A leucine, flanked by a glycine and an alanine, sits in a loop of the C1q domain-containing protein from the mussel Mytilus. That protein is our target, and the design set against it is a helical minibinder of 69 residues.

Target sequence: MLFSQNCDNDRIDIHDKEPTTEHNNDNTYNPVAFHANRGSPLTVTDQTKEHIVVYDNVKLNVGLAYNSVKGKFECPEAGIYSFSWTSDVPQGKQFETSFILKHKNSQLGTKITGNRASAIGVSDSVQSTKNVVVDMKKGDMAFIKTIRNAADVLHGDVNSFSSFSGFKVL

Starting binder: SEEEKKRAVVRVATAAQISGKKVSDKSFDIIEKGIKASDDKDFYAATLVFLSKYGSKKQLAEALKAILN

Computed backbone of the complex, before any changes:
Amino acid sequence: MLFSQNCDNDRIDIHDKEPTTEHNNDNTYNPVAFHANRGSPLTVTDQTKEHIVVYDNVKLNVGLAYNSVKGKFECPEAGIYSFSWTSDVPQGKQFETSFILKHKNSQLGTKITGNRASAIGVSDSVQSTKNVVVDMKKGDMAFIKTIRNAADVLHGDVNSFSSFSGFKVL
Amino acid sequence: SEEEKKRAVVRVATAAQISGKKVSDKSFDIIEKGIKASDDKDFYAATLVFLSKYGSKKQLAEALKAILN
């Protein structure tokens, strides 16, 4: 009966330890992952130019590496990264894109691979998904760019069928 | 340094995202220091989006004030 419980709120408090750089016995691996959707349709007004696709509806951004204003992922730590993007395209439209890897010190980005999403001549909408795996260094950027004269309309709404995501593998 | 303070922001943001918990006042102090130590607009934007989900209305307003000052 005289058990004085010392479980005060300070001891039960679900608080993380302060972050510490001295905890080298565990893995110093910093997780990086993001997922962003189109929250509304994107219509390309000047199809003769390449445009960066902005996925503005952020669902996840561990590491804070995805910029939802500019539509760019900036690599926060060297490693191997996996990316995926899905284009949902209304009937009679197309939305062809490239994955761009831009190294921090390069003048130009490199088109690594592309995603041909076209509903031209199709009786319904189409959805196309592409994956890519790249080696990145800190400050390198990854983003999705339209292909000239091949990108009309990207579907986006509350169902959020069009997306861009990525994560650090190693 | 600026980079050390930005990394500290990333650490507290990561902890919130993994745990699903809102940003504590102590964690917000770290975020505010990172904002004040930087003029990186991309960092500002990512931090504000994070706070819109994991911060209070008051914390978001204070972050905006720190960015504008």

Nothing here is measured at the bench: every structure and every effect on binding is a computed prediction. Each trial makes one or two swaps in the current lead, meaning the best binder so far. At first that is the starting design, which cannot be placed on the target with any confidence.

Do Q17→M and K26→E, made together, improve or worsen binding?

Result: They worsen predicted binding. Binder helix 1 trades a polar amide for a greasy methionine, while a positive charge on helix 2 turns negative. Neither version has a reliable pose, so contacts cannot explain the drop or tell us which swap causes it. The starting design stays.

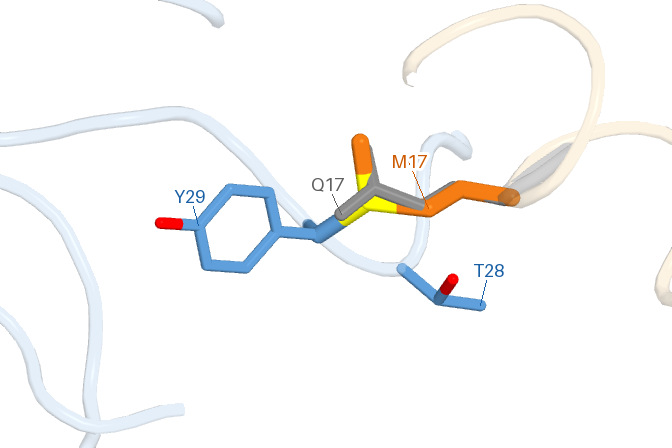
Q17→M near target T28 and Y29, with the old binder laid onto the new pose; close-ups show the old side chain in gray, the new one in orange and target residues in blue. Dashes in these pictures mark polar contacts in a single prediction; the text goes by what most predictions agree on, which may be fewer bonds.

Is K53→P a neutral change as far as binding goes?

Result: No, it is predicted to be detrimental. The binder's placement remains uncertain. Proline lacks the backbone NH that helices use for hydrogen bonding, so it may unsettle helix 3.

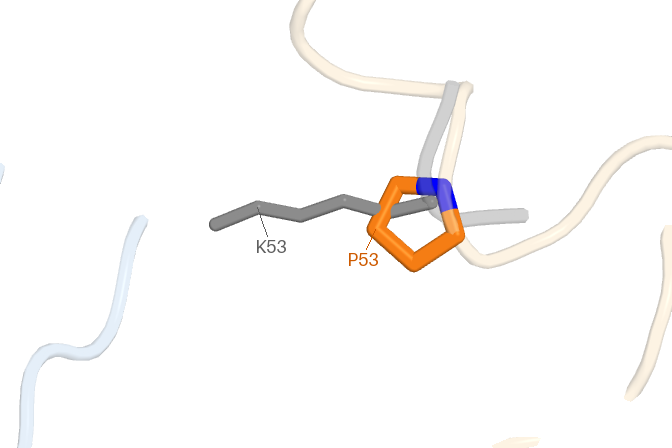
K53→P, with the old binder laid onto the new pose and no target residue near enough to draw.

Does V9→P impair binding to the target?

Result: Yes, modelled binding is impaired. Again there is no trustworthy interface to inspect. A proline within helix 1 could kink it, which would make this a problem of folding.

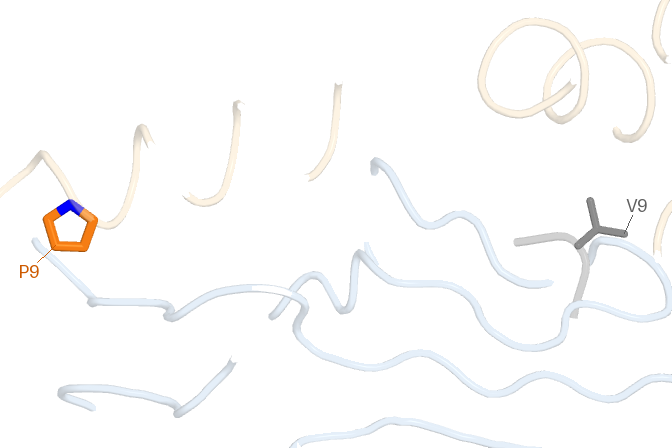
V9→P, with the old binder overlaid on the new pose and no target residue in drawing range.

F50→D: keep or toss?

Result: Toss; predicted binding worsens. A large aromatic side chain on helix 3 becomes a small, charged one. Losing hydrophobic surface is a plausible cost, but neither version docks convincingly enough to show it.

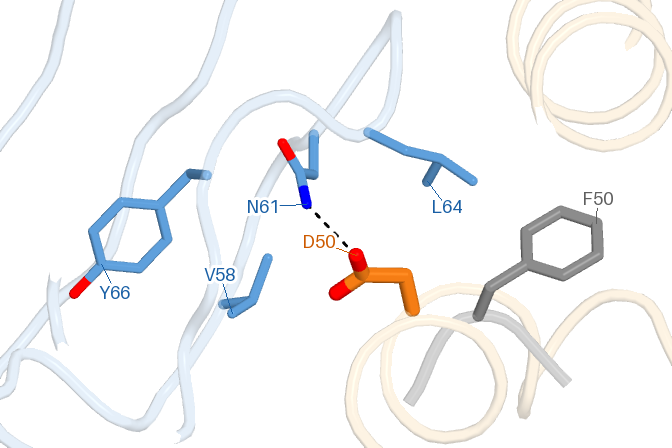
F50→D beside target V58, N61, L64 and Y66, with the old binder laid onto the new pose.

Weaker or stronger: the binder with A46→N?

Result: Far stronger, by prediction. The binder now settles into a definite pose, where N46 on helix 3 rests against target L64 and hydrogen-bonds to its backbone. Loops often leave backbone groups free for a partner, and an asparagine amide can pair with them where alanine's methyl cannot. That probably helps anchor the helix. This variant becomes the current lead.

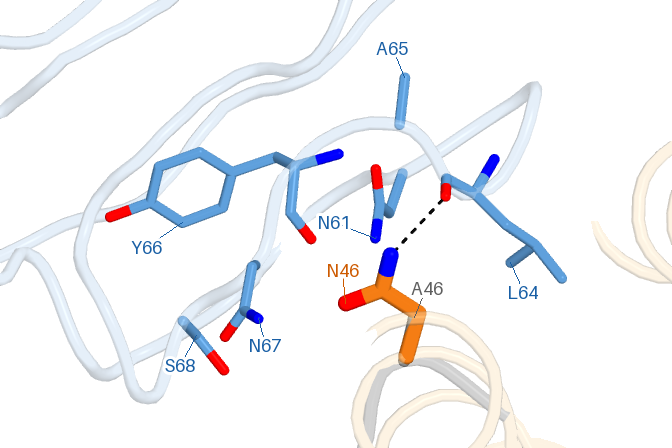
A46→N among target N61, L64, A65, Y66, N67 and S68.

What does A45→W do to affinity for the target?

Result: Computed affinity falls sharply. Binder A45, on helix 3, only grazes target V69. Tryptophan presses against that valine, but binder F50 loses its packing against target L64. The bulky ring may prop the helix away from its best fit, so extra local contact need not be a gain. Alanine stays.

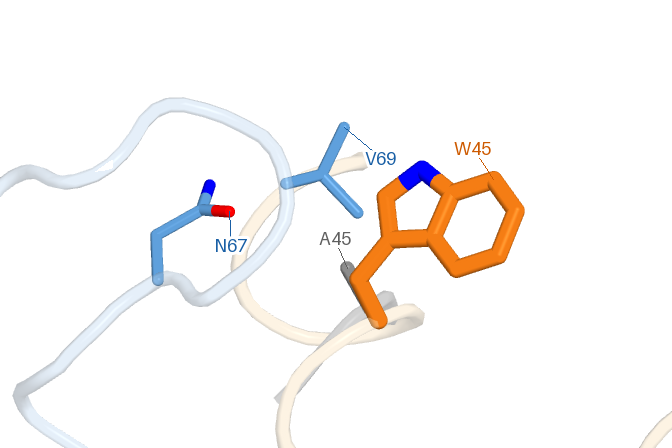
A45→W next to target N67 and V69.

Does N46→S improve or worsen binding?

Result: It worsens binding in the model. Like asparagine, serine lies against target L64 and hydrogen-bonds to its backbone, and it also bonds to the backbone of target Y66. These contacts do not explain the loss. The longer amide may simply fit the loop better, and the current lead keeps N46.

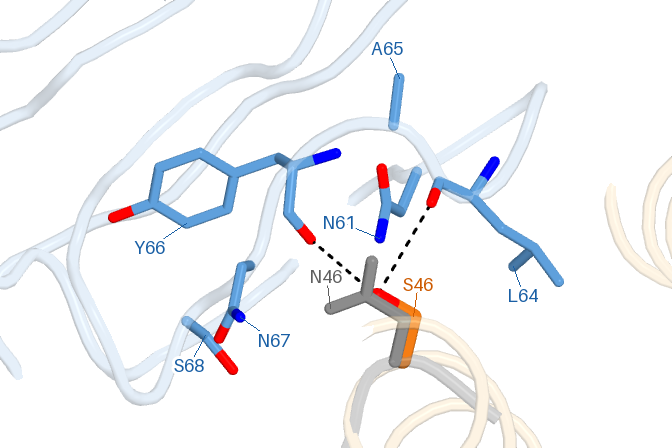
N46→S with target N61 and the loop from L64 to S68.

Are V10→H and D42→F, taken together, neutral for binding?

Result: No, they are predicted to be highly detrimental. In the current lead, V10 on helix 1 nestles against target G63. Binder D42, on helix 3, hydrogen-bonds to target N67 and lies along target K70 in a salt bridge, despite the like charge of target E74 nearby.

With both swaps, the binder has no dependable pose. Phenylalanine cannot make aspartate's polar interactions, and histidine is larger and more polar than valine. Either could be responsible, and both are dropped.

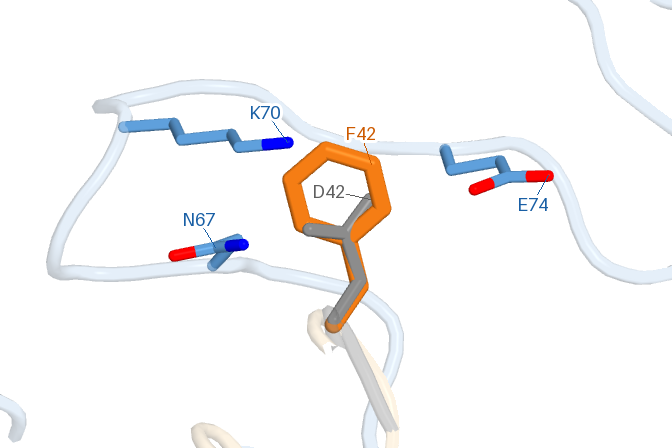
D42→F near target N67, K70 and E74, with the variant laid onto the earlier design's pose.

Does V49→I impair binding?

Result: Yes, predicted binding is badly impaired. Binder V49, on helix 3, sits against V58 in a target strand. Isoleucine merely brushes target V58 and S68, and binder F50 comes away from target L64. Adding just one carbon leaves looser packing, which suggests that shape matters here as well as greasiness. Valine stays.

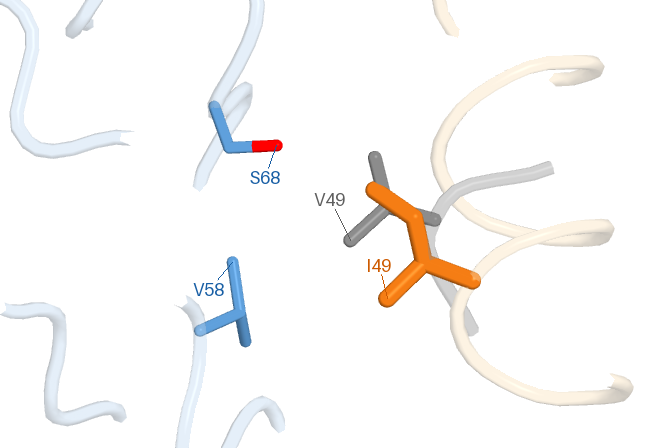
V49→I with target V58 and S68.

A16→S: keep or toss, binding-wise?

Result: Either; expected binding is about the same. Neither side chain at this helix 1 position makes lasting contact with the target, and the current lead keeps its alanine. The contact between binder F50 and target L64 disappears here too, so its loss alone is unlikely to explain the steep drops with A45→W and V49→I.

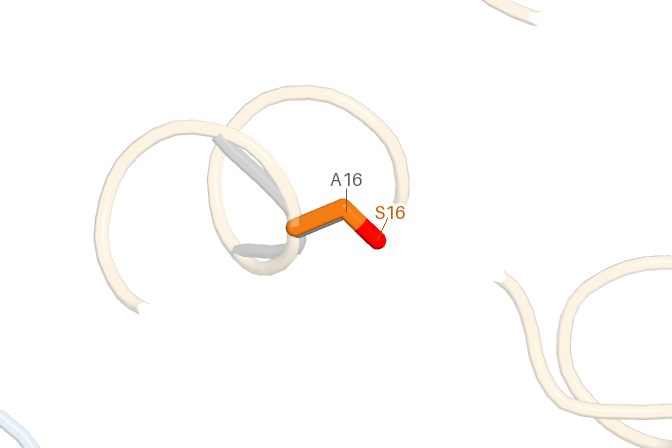
A16→S, with the old binder laid onto the new pose and no target residue close enough to show.

Weaker or stronger: the binder with D42→P?

Result: Weaker, according to the prediction. Proline gives up the salt bridge to target K70 and the hydrogen bond to target N67, keeping only a glancing touch on the latter. Binder F50 also parts from target L64. The lost polar interactions are a likely cause, and the swap is discarded.

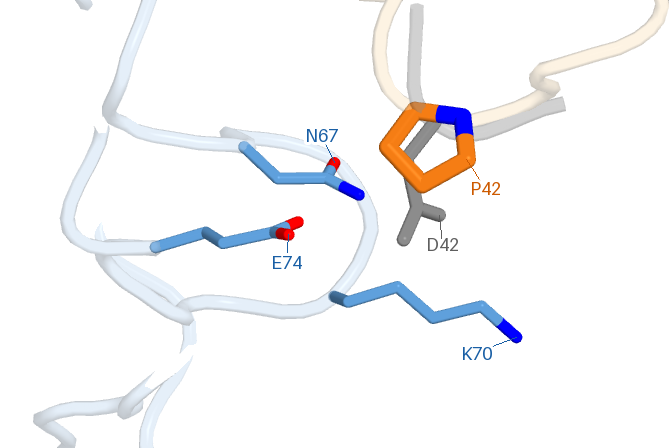
D42→P beside target N67, K70 and E74.

How does D42→R affect affinity?

Result: Predicted affinity drops steeply. The aspartate that pairs with target N67 and K70 becomes a long, positive side chain, and the binder can no longer be placed reliably. Arginine might seem a good partner for target E74, but the outcome suggests that complementing K70 matters more. D42 stays.

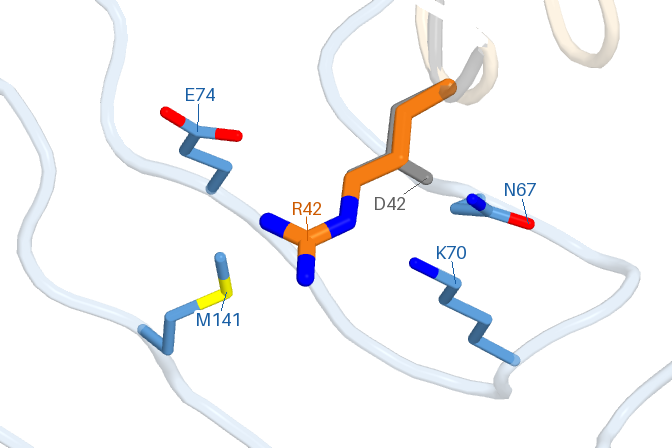
D42→R near target N67, K70, E74 and M141, with the variant laid onto the earlier design's pose.

Do A13→S and K53→Q together improve or worsen binding?

Result: They improve predicted binding. On helix 1, serine leans on target L64 as alanine does. On helix 3, glutamine preserves lysine's hydrogen bond to the backbone of target V58. With the same partners before and after, the contacts offer no clear reason for the gain, and neither swap can take the credit alone. Both pass into the current lead, joining N46.

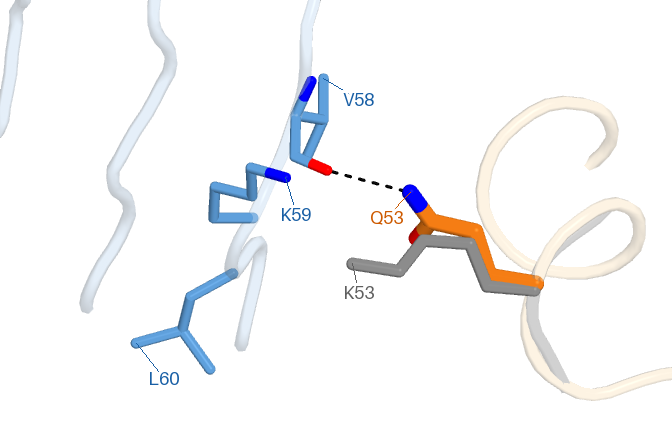
K53→Q alongside target V58, K59 and L60.

Is A45→T a neutral change for binding?

Result: No, it is computed to be detrimental. Alanine skims target N67 and V69, whereas threonine makes fuller contact with V69. As with tryptophan, a larger side chain touches more and fares worse, which suggests there is little room here. The current lead keeps A45.

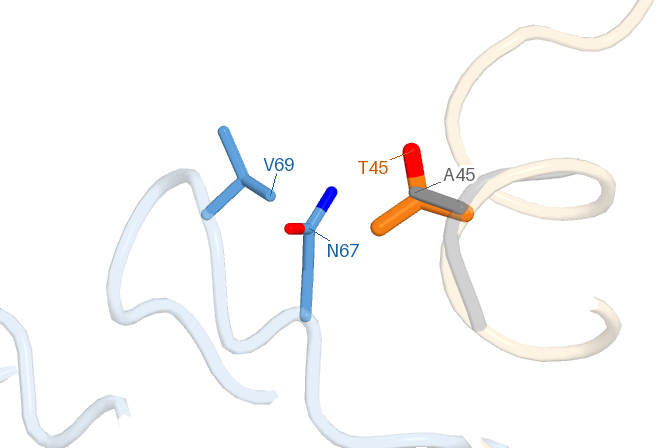
A45→T next to target N67 and V69.

Does V10→I impair binding?

Result: No; modelled binding is left essentially intact. Both side chains lie against target G63 and L64. This spot on helix 1 seems to accommodate the extra carbon that binder position 49 does not. With no clear gain, valine stays.

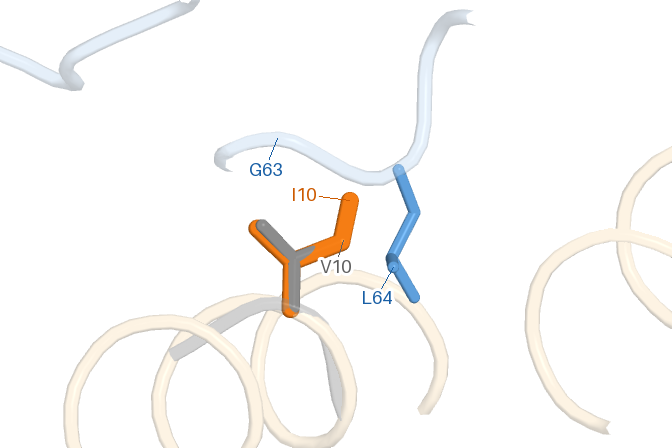
V10→I against target G63 and L64, with the old binder laid onto the new pose.

E3→T: keep or toss?

Result: Toss; binding is predicted to worsen. Binder E3, near the start of helix 1, lightly touches target K138. Threonine holds no consistent contact, and the binder shifts on the target. Losing an attraction between opposite charges may contribute, though so faint a contact is thin evidence.

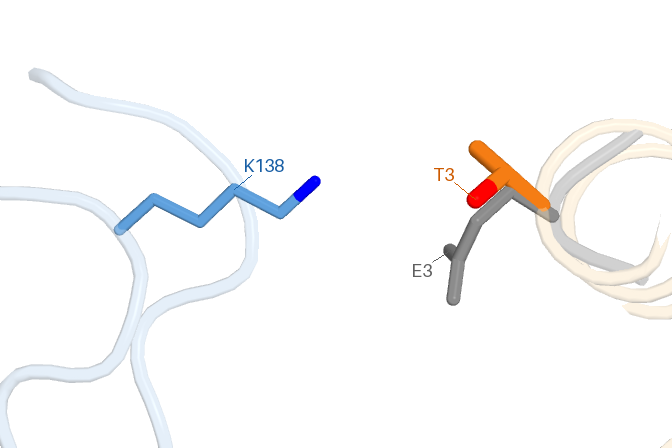
E3→T near target K138.

The best design overall carries A13→S, A46→N and K53→Q. It is predicted to bind far better than the starting design, with a confidently modelled interface.

Final binder: SEEEKKRAVVRVSTAAQISGKKVSDKSFDIIEKGIKASDDKDFYANTLVFLSQYGSKKQLAEALKAILN

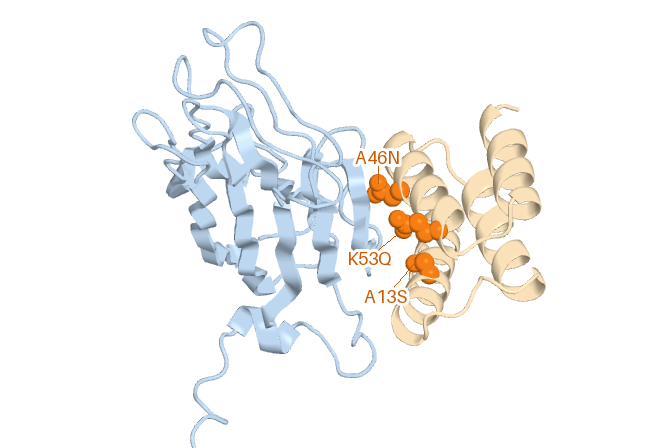
The whole final complex, with the target in pale blue, the binder in pale orange and the side chains that differ from the start as orange spheres.

So what does this target want? The predictions favor a binder that gathers around the loop residue L64 and offers hydrogen bonds to the nearby backbone. Asparagine at binder position 46 has the clearest support, outperforming both alanine and serine. Other amides play a similar part in the final model: binder Q17 bonds to the backbone of target N61 and V62, and binder Q53 to that of target V58. Their individual worth is less certain, since Q53 arrives together with S13 and Q17 is never changed alone.

Around those bonds, the predictions favor close packing. Binder V10, S13 and F50 all meet target L64, binder T14 rests on target P31 and V62, and binder V49 fits against target V58. Binder position 10 accepts valine or isoleucine, position 49 prefers valine, and position 45 does best as a small alanine. At position 42, the favored side chain is aspartate, which can pair with target N67 and K70.

The changes to avoid, as modelled, are added bulk at binder positions 45 and 49, removing or reversing the charge at 42, trading the glutamate at 3 for threonine, aspartate at 50, and prolines within the helices.